# Mutating a nanobody against a Butyrivibrio Hpt domain

The target is an Hpt (histidine phosphotransfer) domain-containing protein from Butyrivibrio, or possibly one domain of it. The site is a mostly helical surface that mixes hydrophobic side chains with polar and charged ones.

Target sequence: MTIDSLRAFGANVDEGLERCMGMEDFYIEMIELGISDERFEDLGTCLQEENLDGAFEAVHALKGVIGNLSLTPLYETINELTEHLRSRDKMDYKPLYDKLISQRKAIQDLG

The binder is a 124-residue nanobody that meets this surface mainly through its loops CDR1, CDR2 and CDR3.

Starting sequence: QVQLQESGGGLVQAGGSLKLSCTASGLPFFFLRAGWFRQIARKKREFVASINGLSGSTNYLDSVKGRFIISRDDAKNTLYLQMNSLKPEDTAVYYCAATLDLDASRSESYYSYWGQGTQVTVSS

Residues are numbered sequentially along each chain, not by an antibody scheme. Every structure and effect on binding here is a computed estimate, presumably reasonable but never measured. Each mutant is made from, and compared with, the best design so far, called the baseline.

## 1. D101I

Binder Asp101, in CDR3, lies against target Gly64 and Val65. With isoleucine in its place, predicted binding is greatly reduced, and no reliable complex emerges. Glycine lets a partner come very close to a helix, so a branched hydrophobic side chain may fit poorly here.

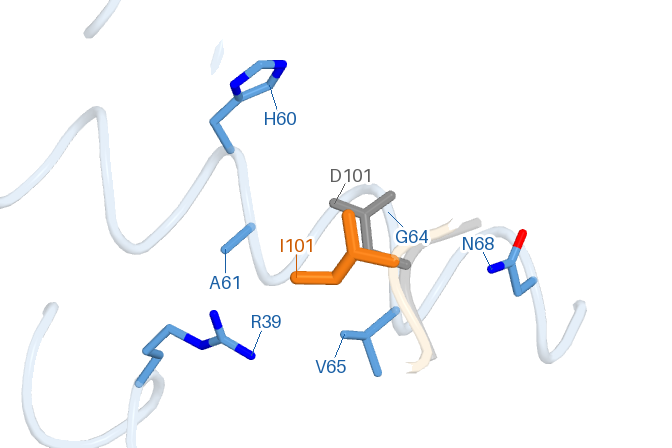
D101I beside target Gly64 and Val65, with the old side chain gray, the new one orange and target residues blue. These views use one predicted model apiece and draw its polar contacts as dashes; the text goes by what most predictions agree on, which may be fewer bonds.

## 2. D101H

Histidine now replaces the same aspartate over target Gly64 and Val65. The mutant scores far below the baseline and cannot be placed with confidence. Since histidine is polar, polarity alone seems insufficient, and the aspartate's size or charge may matter.

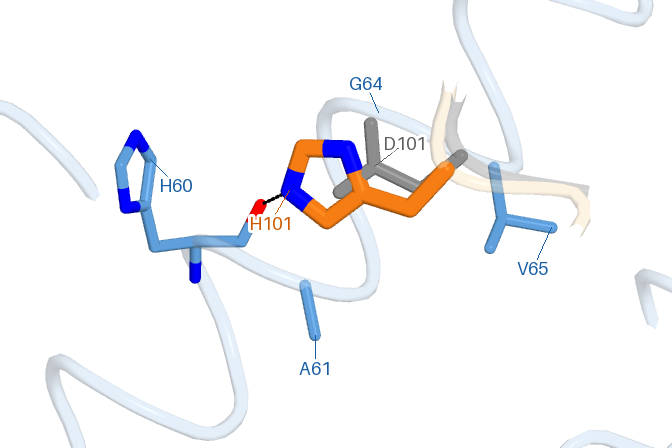
D101H with target His60, Ala61, Gly64 and Val65.

## 3. L54R

Binder Leu54, in CDR2, touches target Arg19. Changing it to arginine improves predicted binding, and L54R joins the baseline.

Arg54 still rests against target Arg19, despite their like charges, and hydrogen-bonds to target Asn68. Binder Phe31 also gains a backbone hydrogen bond with that asparagine. These polar contacts plausibly outweigh the repulsion.

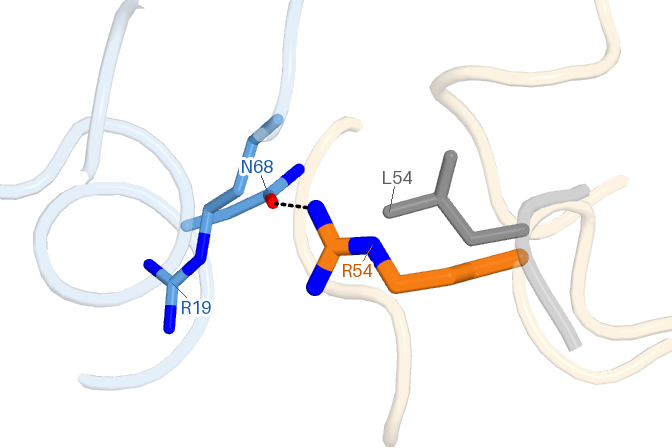
L54R with target Arg19 and Asn68.

## 4. D101E

Glutamate lengthens binder Asp101, which now touches only target Gly64, by one methylene group. This mutant ranks far lower. Glu101 keeps the glycine contact, but binder Phe31 and Arg54 lose their hydrogen bonds to target Asn68. The charge is the same, so the extra length is the likely problem.

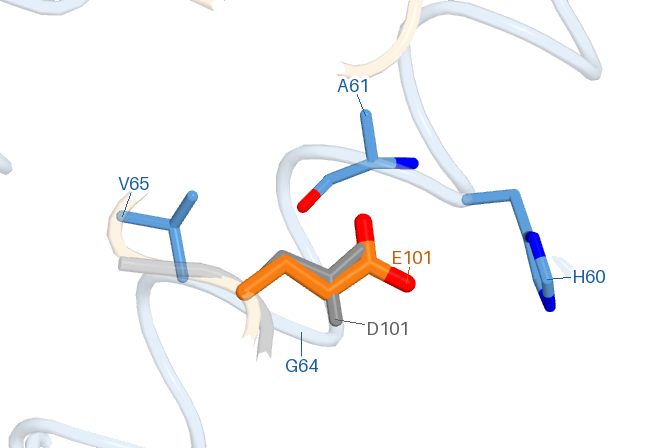
D101E near target Gly64 and Val65.

## 5. Y110W

Binder Tyr110, in CDR3, sits against target His60 and Ala61, with a hydrogen bond to His60 and a backbone hydrogen bond to target Arg39. Tryptophan here sharply reduces predicted binding. It keeps the packing and the backbone bond and also touches target Glu57, but the bond to His60 disappears. A larger ring apparently cannot stand in for the phenol.

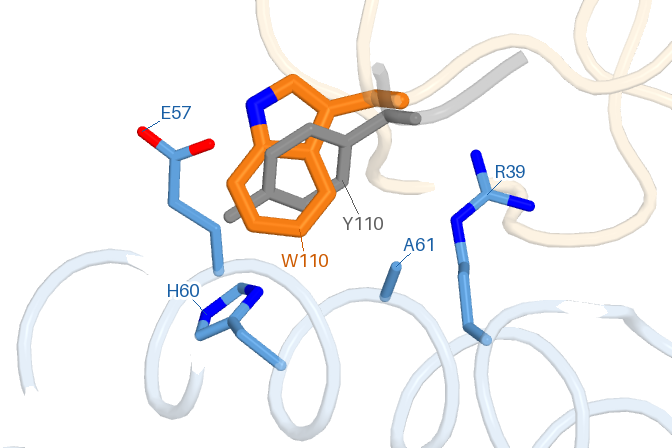
Y110W with target Arg39, Glu57, His60 and Ala61.

## 6. L102G

Glycine removes the side chain of binder Leu102, a CDR3 residue that leans on target Asn68. The result scores far below the baseline, with no dependable binding orientation. Lost packing and a more flexible loop could both contribute.

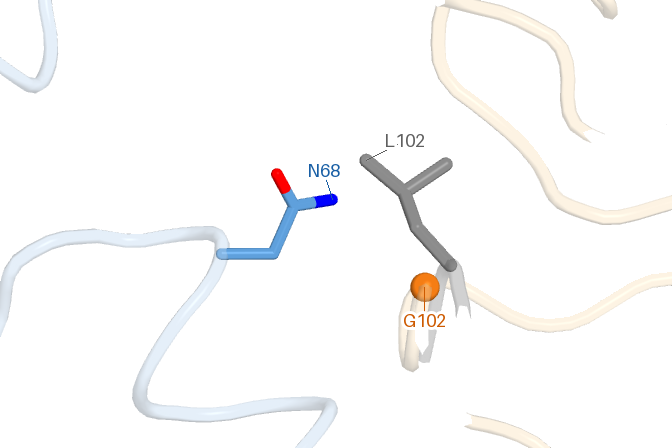
L102G overlaid on the baseline's pose, beside target Asn68.

## 7. S109D

In the baseline, binder Ser109 of CDR3 touches and hydrogen-bonds to target Glu57, and has a backbone hydrogen bond with target Arg39. The aspartate mutant ranks lower. Only the backbone bond survives, probably because the new carboxylate and the target's glutamate repel each other.

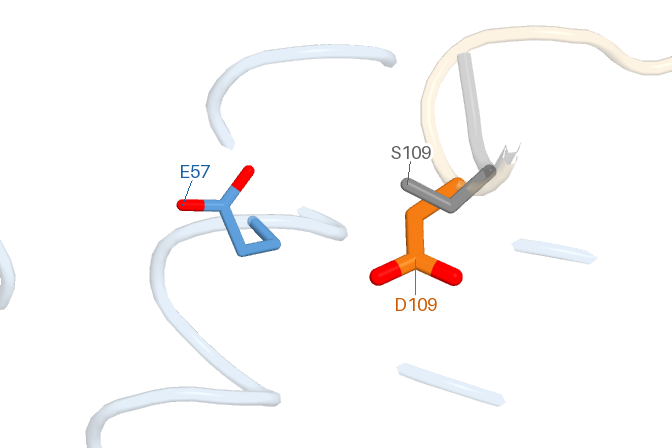
S109D with target Glu57.

## 8. Y110E

Glutamate replaces the ring that binder Tyr110 holds against target His60 and Ala61. Predicted binding is reduced. Glu110 retains just the backbone bond to target Arg39, and hydrogen bonds from binder Arg54 to target Asn68 and from binder Ser109 to target Glu57 also vanish. The ring may help seat its neighbors as well as itself.

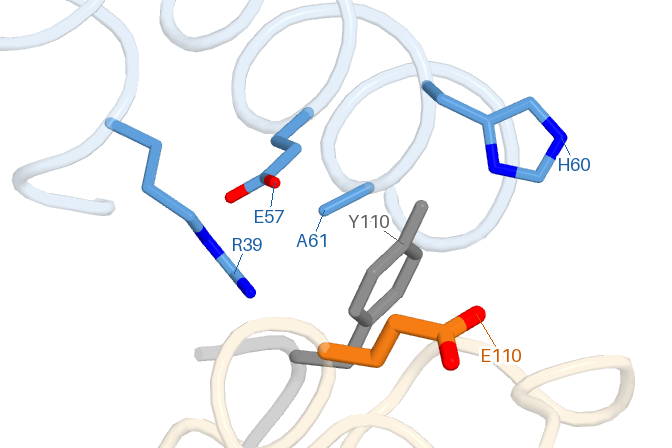
Y110E with target Arg39, Glu57, His60 and Ala61.

## 9. S109Y

Binder Ser109, which bonds to target Glu57 and Arg39, becomes tyrosine. Predicted binding is greatly improved, and S109Y is carried forward with L54R.

Tyr109 keeps the backbone bond, spreads across target Arg39, Glu57 and Ala58, and hydrogen-bonds to target Asp42. Binder Tyr110 gains a hydrogen bond to target Glu57, while binder Ser112 loses its bond to target Asp37. Tyrosine seems to cover surface that serine leaves open while delivering a hydroxyl to an acidic partner.

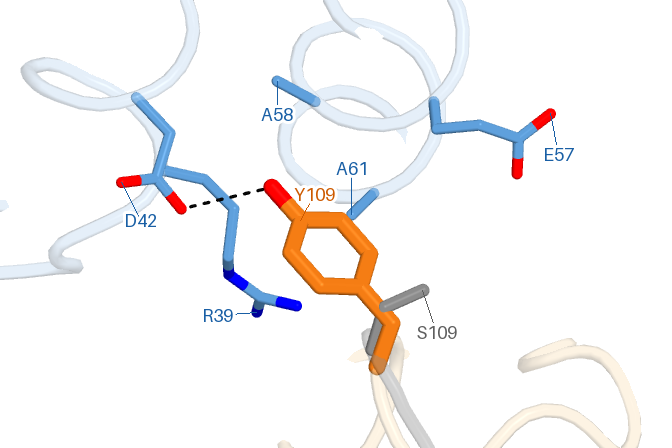
S109Y with target Arg39, Asp42, Glu57 and Ala58.

## 10. P28Q

Binder Pro28, in CDR1, contacts target Phe26. The glutamine mutant scores above the baseline, so P28Q is kept too.

Gln28 touches the same phenylalanine. Elsewhere, binder Phe30 gains contact with target Cys20, and binder Leu100 leaves target Leu33. The contacts at position 28 do not explain the gain, though removing proline's backbone constraint may let CDR1 settle differently.

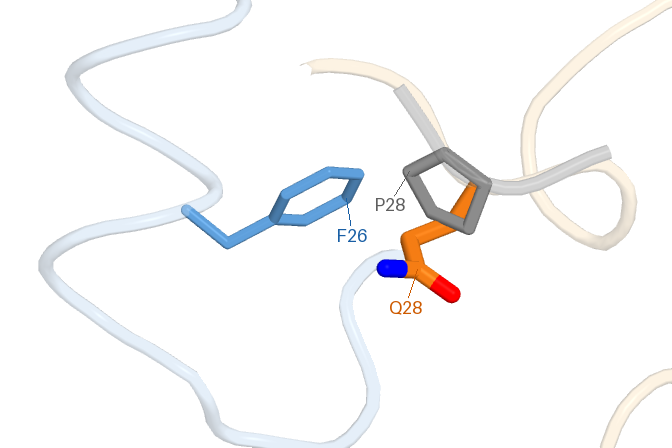
P28Q with target Phe26.

## 11. Y110R

Binder Tyr110 now hydrogen-bonds to target Glu57 and His60 while resting on His60 and Ala61. With arginine there, the design ranks lower. Arg110 touches only target Ala61 and forms no salt bridge to Glu57. A potentially complementary charge seems a poor exchange for a well-placed ring and hydroxyl.

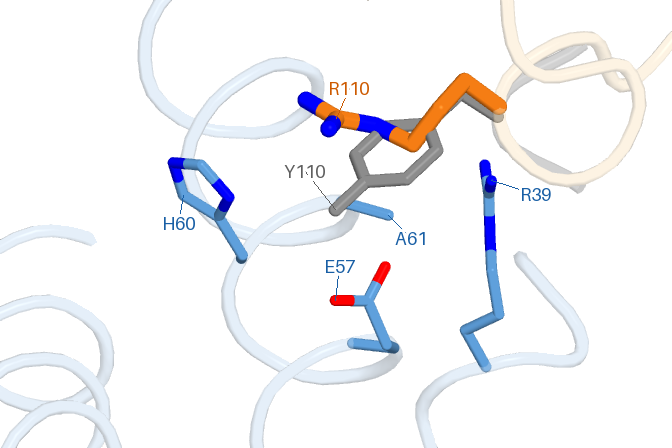
Y110R with target Arg39, Glu57, His60 and Ala61.

## 12. D101E

Glutamate again replaces binder Asp101 against target Gly64, this time alongside S109Y and P28Q. Predicted binding is once more greatly reduced. The glycine contact persists, so the contacts offer no explanation, but the same result in two backgrounds suggests a strict limit on length.

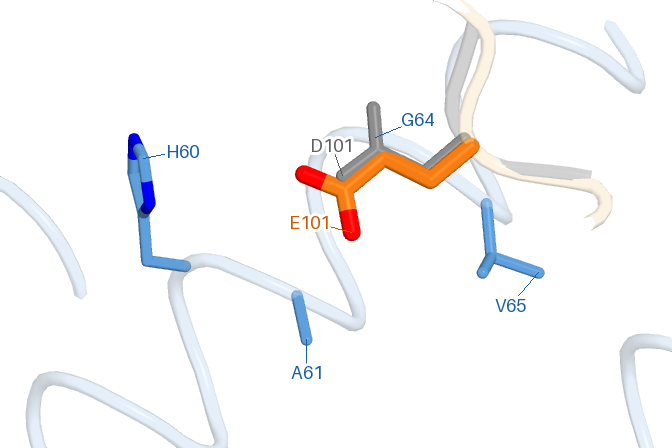
D101E with target His60, Ala61, Gly64 and Val65.

## 13. F31I

Binder Phe31, in CDR1, nestles among target Arg19, Cys20, Phe26, Met30, Asn68 and Leu69. The isoleucine mutant scores below the baseline. Ile31 keeps the backbone bond to target Asn68 but packs against only Phe26 and Met30. Although hydrophobic, it probably fills too little of this pocket.

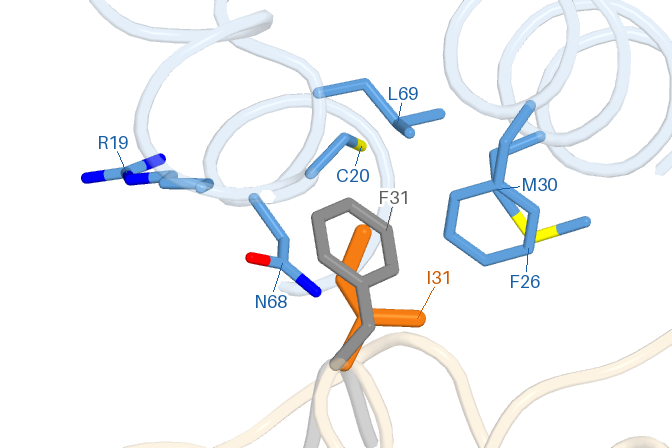
F31I among target Arg19, Cys20, Phe26, Met30, Asn68 and Leu69.

## 14. Y109H

Histidine replaces binder Tyr109, which covers target Arg39, Glu57 and Ala58 and bonds to target Asp42. This reduces predicted binding. His109 keeps only the backbone bond to target Arg39 and the contact with Glu57, suggesting that the smaller ring lacks the reach to span this patch.

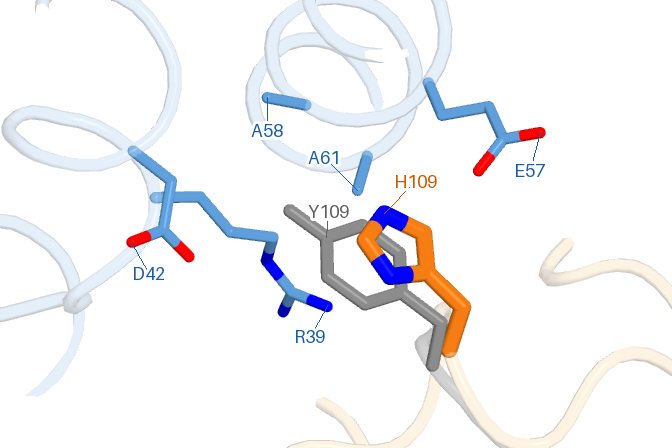
Y109H with target Arg39, Asp42, Glu57 and Ala58.

## 15. L102R

Binder Leu102, against target Asn68, becomes arginine. The mutant ranks far lower. Arg102 still touches the asparagine but brings a positive charge near target Arg19. Other contacts rearrange: some form, while binder Val2, Leu27 and Phe30 part from target Leu33, Met30 and Cys20, respectively. Repulsion may contribute, though the glycine result suggests that leucine's own shape also matters.

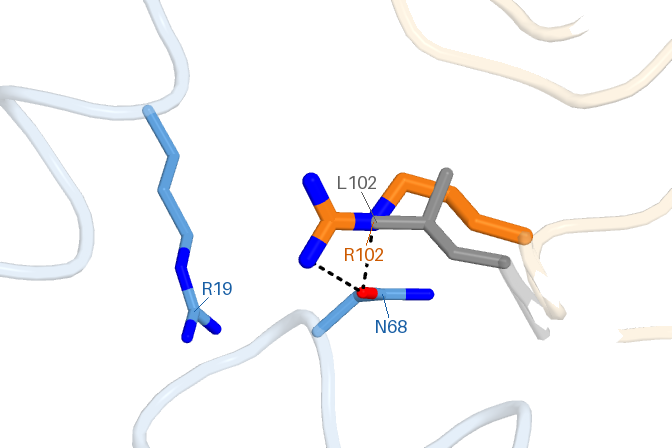
L102R with target Arg19 and Asn68.

## 16. F31D

Aspartate takes the place of binder Phe31 in the pocket that includes target Phe26, Met30 and Leu69. Predicted binding is severely reduced, and the modelled complex becomes unreliable. The likely cost is losing the ring and also stripping water from a charge in largely nonpolar surroundings.

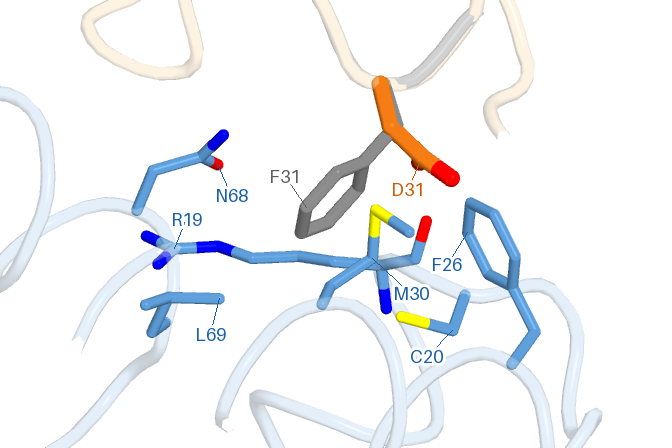
F31D overlaid on the baseline's pose, near target Cys20, Phe26, Met30 and Leu69.

## 17. R54E

Binder Arg54 lies against target Arg19 and, in this baseline, no longer bonds to target Asn68. Reversing its charge with glutamate leaves predicted binding essentially unchanged, and Arg54 stays. Glu54 does form a salt bridge with target Arg19, but competition from water may limit its value. The position appears to accept a long polar side chain of either charge.

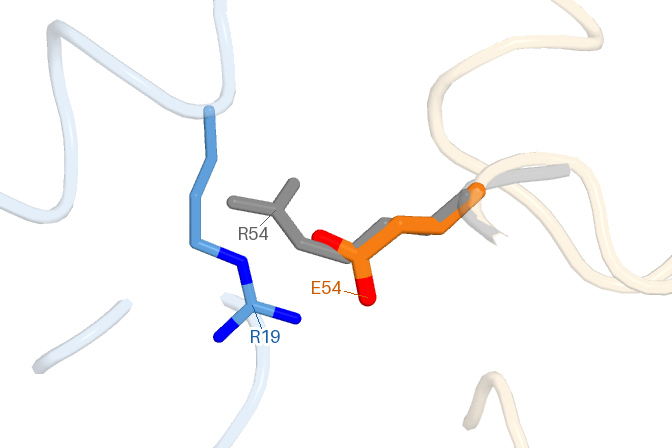
R54E with target Arg19.

## 18. Y110D

Binder Tyr110, the partner of target Glu57, His60 and Ala61, becomes aspartate. This design scores far below the baseline. Asp110 makes no lasting target contact, and CDR1 contacts shift too: binder Phe30 loses target Cys20 and Phe26, while binder Phe31 picks up target Met21 and Met23. A short acid probably cannot span the gap and may be repelled by target Glu57.

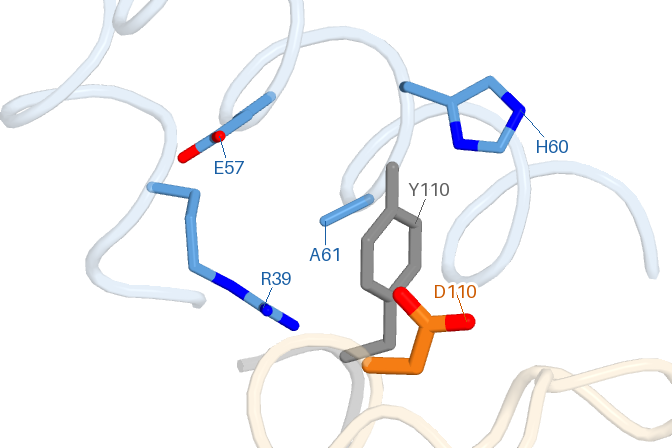
Y110D with target Arg39, Glu57, His60 and Ala61.

## 19. F30I

Binder Phe30, in CDR1, lies across target Cys20, Met21, Met23 and Phe26. Isoleucine here ranks lower. Ile30 only grazes target Met21, and among other shifts, binder Phe31 loses its contact with target Arg19 and its backbone bond to target Asn68. A flat aromatic face likely suits this sulfur-rich patch better than a branched chain.

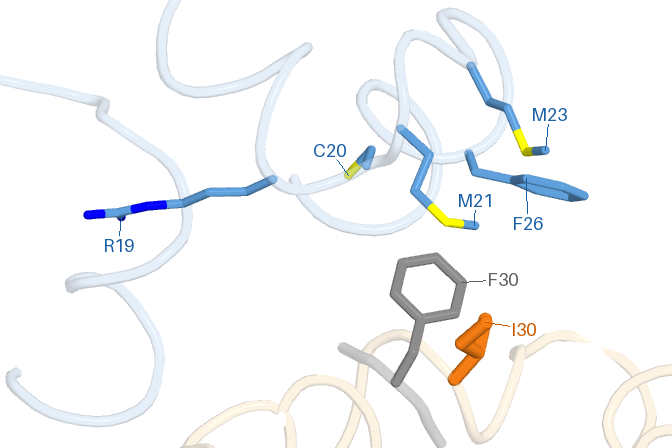
F30I with target Cys20, Met21, Met23 and Phe26.

## The final design

The best design is mutant 10, L54R+S109Y+P28Q. It ranks far higher than the starting nanobody, and its interface is predicted with confidence.

Final sequence: QVQLQESGGGLVQAGGSLKLSCTASGLQFFFLRAGWFRQIARKKREFVASINGRSGSTNYLDSVKGRFIISRDDAKNTLYLQMNSLKPEDTAVYYCAATLDLDASRSEYYYSYWGQGTQVTVSS

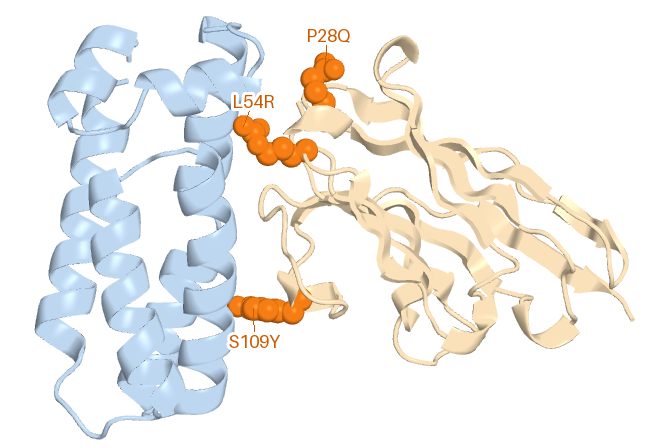
The final complex, with the target pale blue, the binder pale orange and the side chains introduced by L54R+S109Y+P28Q as orange spheres.

## What this target wants from a binder

The predictions favor aromatic side chains on two patches. In CDR1, binder Phe30 and Phe31 cover the hydrophobic surface around target Phe26. In CDR3, binder Tyr109 and Tyr110 combine ring packing with hydrogen bonds to target Asp42, Glu57 and His60.

Between these patches, the predictions favor a short aspartate at binder position 101, against target Gly64, and leucine at 102, against target Asn68. Glutamine is preferred to proline at binder position 28. At 54, arginine ranks above leucine, and glutamate does about as well as arginine.

The binder changes predicted to be costly are removing the rings at 30 or 31, putting a smaller or acidic residue at 109, and replacing Tyr110, even with tryptophan. Added bulk at 101, even with the charge preserved, and glycine or arginine at 102 are likewise best avoided.